Mutating a nanobody against a DinB-like protein

The target is a DinB-like domain-containing protein from Deinococcus.

Target sequence: MNTQTFVADAFEQELSMFRSALDSVAAEEFAAPRLGHSPAWHALHIAEWLRLFALQDFGATYAHLGWEGSPWTASLCGTPLVTEQAGKTAILAELDRVGAEVVAQIRSLHDEQLIDMLRAPAAPTGERQRLAGLGMQLRHTAYHRGQLKLSLKDSA

Starting nanobody, numbered sequentially: QVQLQESGGGLVQAGGSLRLSCAASGSTHSIIRTGWYRQAPGKEREFVATIPWNGKTNYADSVKGRFTISRDNAKNTVYLQMNSLKPEDTAVYYCAVLTLISEETLETRVYWGQGTQVTVSS

Every structure and effect described here comes from a computer prediction, and none is measured.

Q: Are the binder mutations N54S and R109Y neutral for predicted binding? N54, in CDR2, grazes target F58 and G59, while R109, in CDR3, has no lasting contact.

A: No, they are highly detrimental, and no reliable complex emerges. Such sparse contacts do not explain the loss.

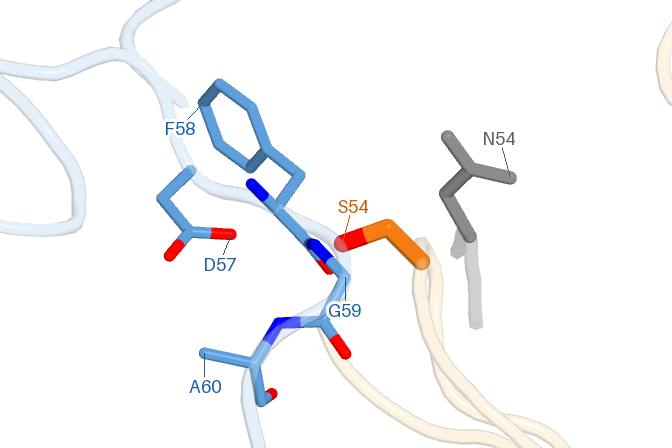
N54S overlaid on the earlier pose near target F58 and G59, with the old side chain gray, the new one orange and the target blue. Dashes in these pictures mark polar contacts in a single prediction; the text goes by what most predictions agree on, which may be fewer bonds.

Q: Would L100R and L106T change predicted binding? In CDR3, L100 rests against target W49, L65, P121 and A122, and L106 against W49 and H140.

A: Yes, it is far weaker, with no trustworthy pose. A charge in this hydrophobic patch and a shorter, polar side chain beside it probably spoil the packing.

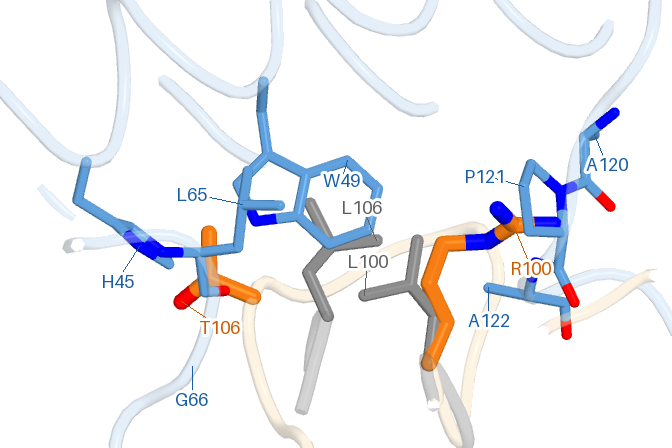
L100R and L106T overlaid on the earlier pose near target W49, L65 and P121.

Q: Do N58Y and T105S weaken predicted binding? N58, in CDR2, makes no consistent contact, and T105, in CDR3, brushes target H140.

A: Yes, greatly, and the binder's placement becomes uncertain. The original contacts offer no clear reason.

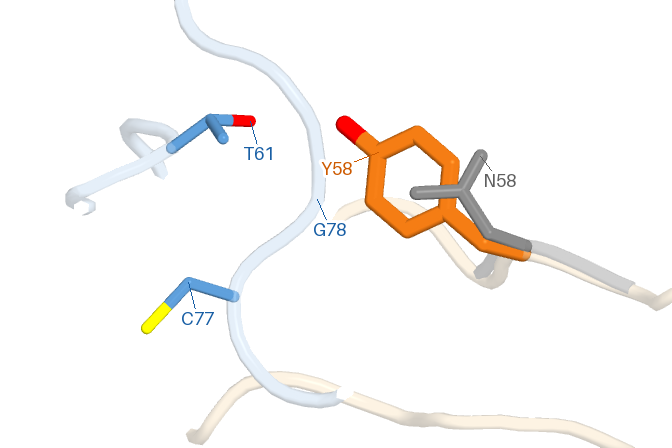
N58Y overlaid on the earlier pose near target T61, C77 and G78.

Q: Are A96G and E103D, both in CDR3, neutral in the prediction? A96 skims target L76, while E103 lies against A122, A123 and M136 and forms a salt bridge with R128.

A: No, the design fares far worse and has no dependable pose. Aspartate keeps the charge but may be too short for the bridge, and glycine may loosen the loop's base.

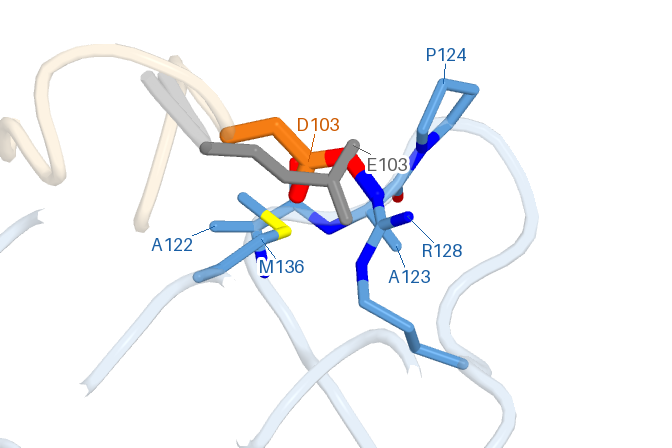
E103D with target A122, A123, R128 and M136.

Q: Would G35R and E107D be expected to bind differently from the running best? G35, in CDR1, lightly touches target L76, and E107, in CDR3, sits near the like-charged target E68.

A: Yes, far more weakly, and without a convincing complex. Arginine may not fit where glycine was, and aspartate retains the unfavorable negative charge.

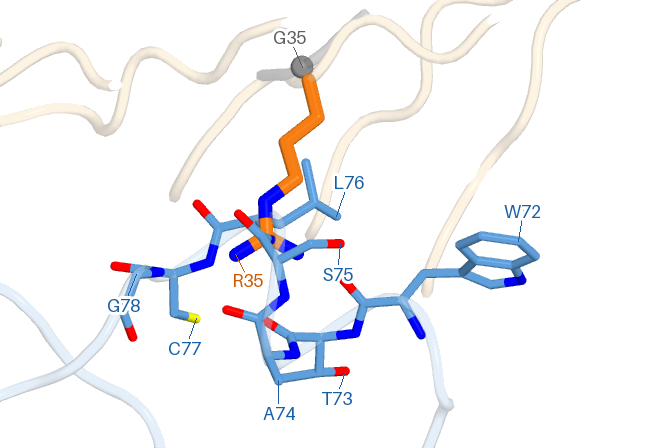
G35R overlaid on the earlier pose near target W72, S75 and L76.

Q: Do R33K and N54T weaken modelled binding? R33, in CDR1, hydrogen-bonds to the backbone of target A60 and leans on L76, while N54 grazes F58 and G59.

A: Yes, severely, leaving no reliable pose. Both swaps look mild, and either could be responsible.

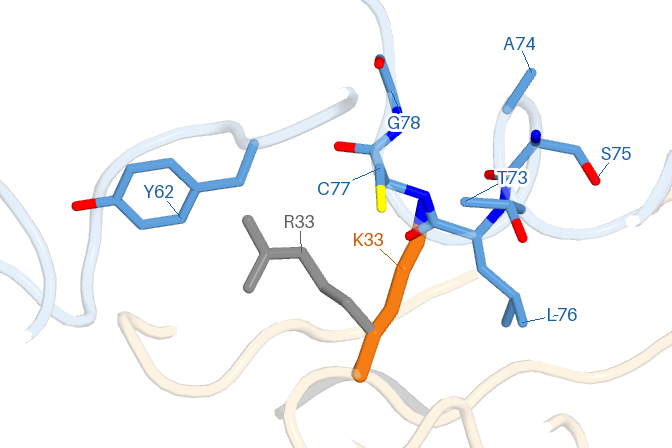
R33K overlaid on the earlier pose near target Y62, L76 and C77.

Q: Are H29R and W53Y predicted to be neutral? H29, in CDR1, nestles against target P121, T125 and G126 and hydrogen-bonds to the backbone of A123 and P124. W53, in CDR2, rests on target R119.

A: No, they are very detrimental, and the pose is uncertain. A long, flexible arginine may fail to reproduce histidine's compact fit against this loop.

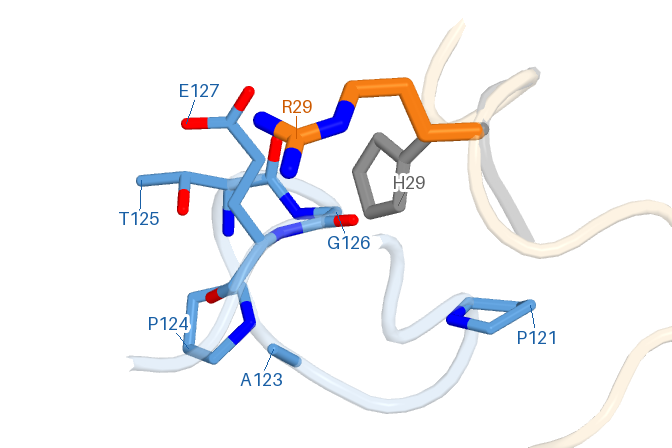
H29R overlaid on the earlier pose near target P121, A123, P124 and T125.

Q: Would N54T and L98N alter predicted binding? N54 has only its light touch on target F58 and G59, and L98, in CDR3, presses against T73.

A: Yes, it falls sharply, with no credible complex. Polar asparagine may lose leucine's packing, although N54T is common to this setback and an earlier one.

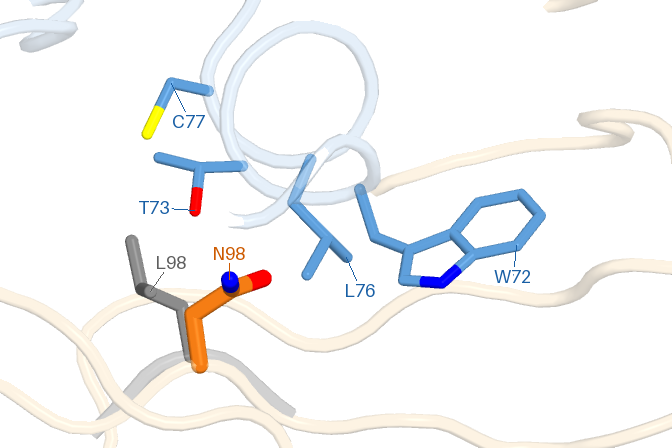
L98N overlaid on the earlier pose near target T73 and L76.

Q: Are T50F and E103F expected to weaken binding? T50, in CDR2, touches target L76 and hydrogen-bonds to its backbone. E103 pairs with target R128 beside A122, A123 and M136.

A: Yes, greatly, and the binder cannot be placed reliably. Phenylalanine can supply neither the side-chain hydrogen bond nor the salt bridge, and its bulk may add crowding.

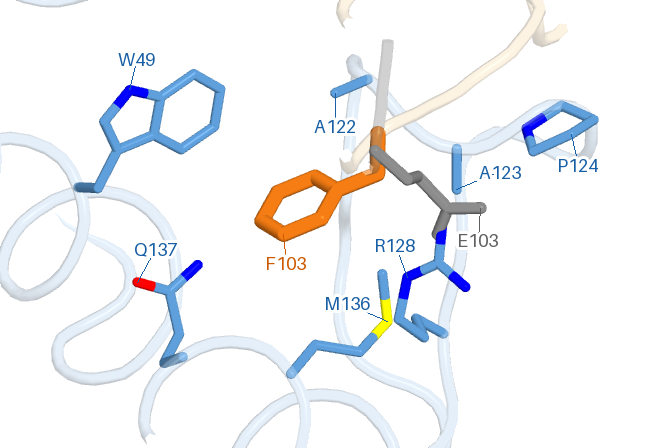
E103F with target A122, A123, R128 and M136.

Q: Are I32T and S102D neutral for modelled binding? I32, in CDR1, lies against target P121, and S102, in CDR3, skims A122.

A: No, they are plainly detrimental. T32 meets target W67 instead, and D102 still skims A122. Binder R33 moves its backbone bond from target A60 to L76, and binder W53 gains contacts with L52 and F58. However, binder T50 loses its bond to L76, and Y37 its packing against S75. The rearrangement seems to cost more than it gains.

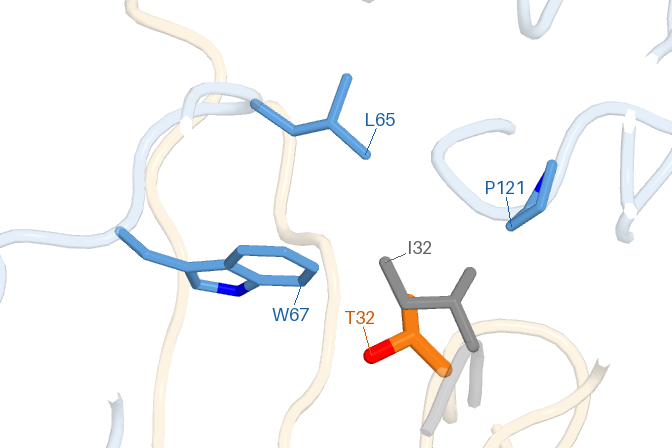
I32T with target L65, W67 and P121.

Q: Would R33L and S102G bind differently in the prediction? R33 contacts target L76 and the A60 backbone, while S102 brushes A122.

A: Yes, far more weakly, with no dependable pose. Leucine may fit poorly here, or glycine may make CDR3 too flexible.

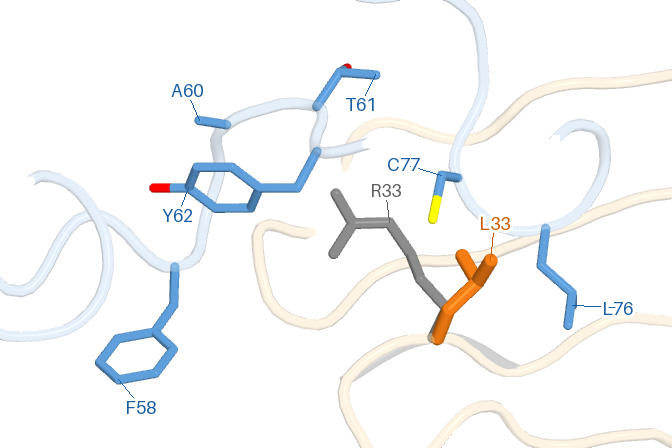
R33L overlaid on the earlier pose near target A60, L76 and C77.

Q: Do W53Y and E107R weaken predicted binding? W53 rests on target R119, and E107 lies near the negatively charged target E68.

A: No, they clearly strengthen it, and both carry forward into a new running best. Y53 keeps the R119 contact, R107 grazes target G66 and W67, and binder L98 loses its packing against T73. Relief of repulsion from E68 is a plausible cause, though neither mutation is tested alone. The result also points to H29R as the likelier problem in the earlier design containing W53Y.

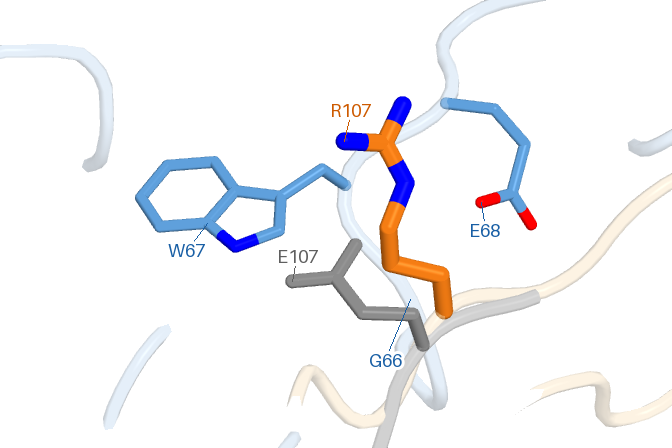
E107R with target G66, W67 and E68.

Q: Are T50M and P52N, both in CDR2, predicted to be neutral additions? T50 hydrogen-bonds to the backbone of target L76, and P52 just reaches F58.

A: No, the design is far worse and lacks a credible pose. Methionine, like phenylalanine before it, removes the hydroxyl at position 50, and losing proline may reshape the loop.

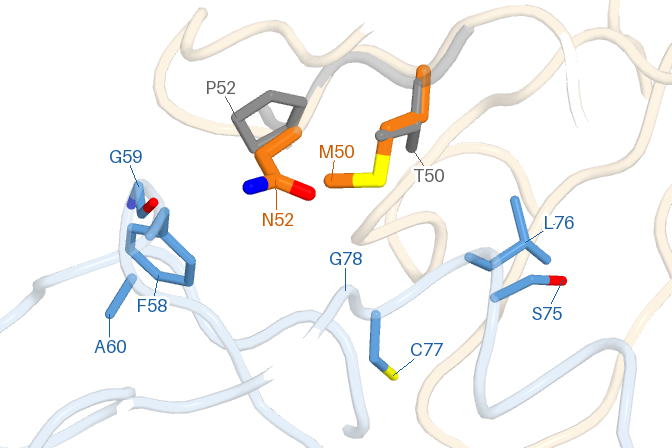
T50M and P52N overlaid on the earlier pose near target F58 and L76.

Q: Would H29Q and N54I shift predicted binding from the running best? H29 bonds to the backbone of target A123 and P124 and touches T125 and G126, while N54 skims F58 and G59.

A: Yes, it is much weaker, and the placement is unreliable. Glutamine lacks histidine's ring, and isoleucine lacks asparagine's polar amide. Every replacement so far at either position accompanies a large loss, though always alongside another mutation.

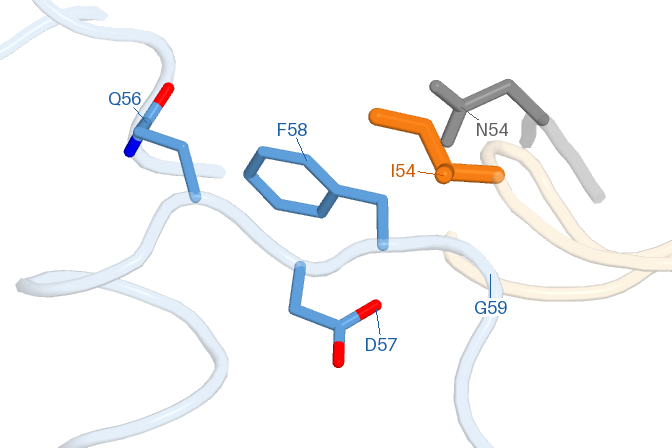
N54I overlaid on the earlier pose near target D57, F58 and G59.

Q: Do R33V and T108S weaken modelled binding? In the running best, R33 bonds to the backbone of target A60 and C77 and leans on C77. T108, in CDR3, lies against target L65 and G66, and its backbone bonds to E68.

A: No, binding looks unaffected, and the running best stays. V33 settles against target L76, while S108 only brushes E68. Arginine's bonds appear dispensable, unless a gain and a loss are cancelling.

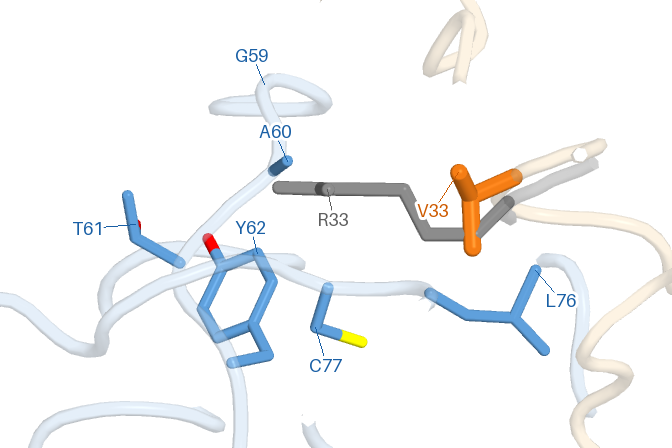
R33V with target A60, L76 and C77.

Q: Are R33S and K56R neutral for predicted binding? R33 holds the backbone of target A60 and C77, while K56, in CDR2, has no lasting contact.

A: No, they are clearly beneficial, and both are kept. S33 touches target L76 and hydrogen-bonds to its backbone, and R56 grazes G59 and T61. Binder N54 now meets G59 and bonds to the A60 backbone, while binder L98 gains L76. A small side chain at position 33 may let its neighbors approach, which fits valine faring better than lysine or leucine, but the partner mutations prevent firm credit.

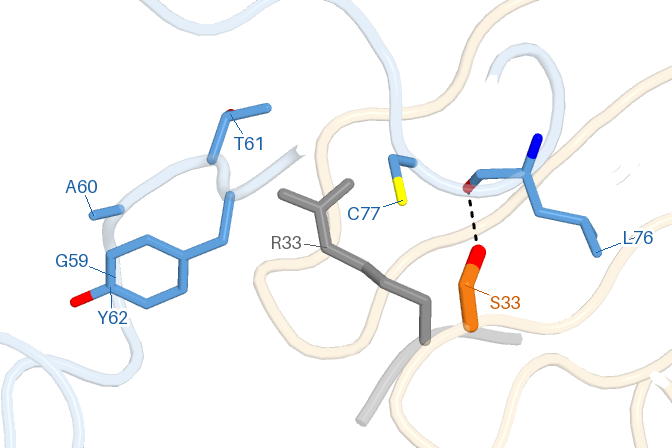
R33S with target A60, L76 and C77.

This last design is the overall best. It carries R33S, W53Y, K56R and E107R, has a confidently modelled interface, and is predicted to bind far better than the start.

Final sequence: QVQLQESGGGLVQAGGSLRLSCAASGSTHSIISTGWYRQAPGKEREFVATIPYNGRTNYADSVKGRFTISRDNAKNTVYLQMNSLKPEDTAVYYCAVLTLISEETLRTRVYWGQGTQVTVSS

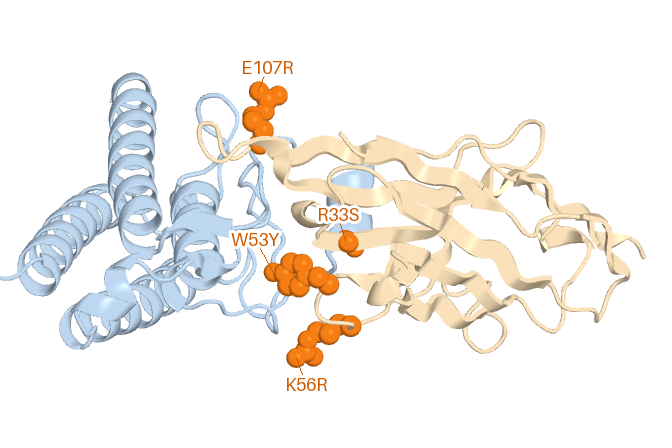
The whole final complex, with the target pale blue, the binder pale orange and the changed side chains as orange spheres.

The predictions favor hydrophobic coverage of two target patches. Binder L100 and L106 cover the one around W49. Binder Y37, R45, F47, L98, V110 and W112 cover the one formed by W72, T73, S75 and L76, although among these only L98 is ever varied. Charges are best complementary, with binder E103 opposite target R128 and binder R107 opposite E68, both forming salt bridges in the final model.

Exposed target backbone favors compact polar partners: binder H29 at A123 and P124, S33 and T50 at L76, and N54 at G59 and A60. An aromatic side chain at binder position 53 completes the fit against target F58.

Because the mutations come in pairs, the cautions are inferences. The predictions argue against a negative charge near target E68, charged or polar replacements for the contacting CDR3 leucines, bulk at binder positions 35 and 50, and replacing binder H29, N54 or E103, even with similar residues.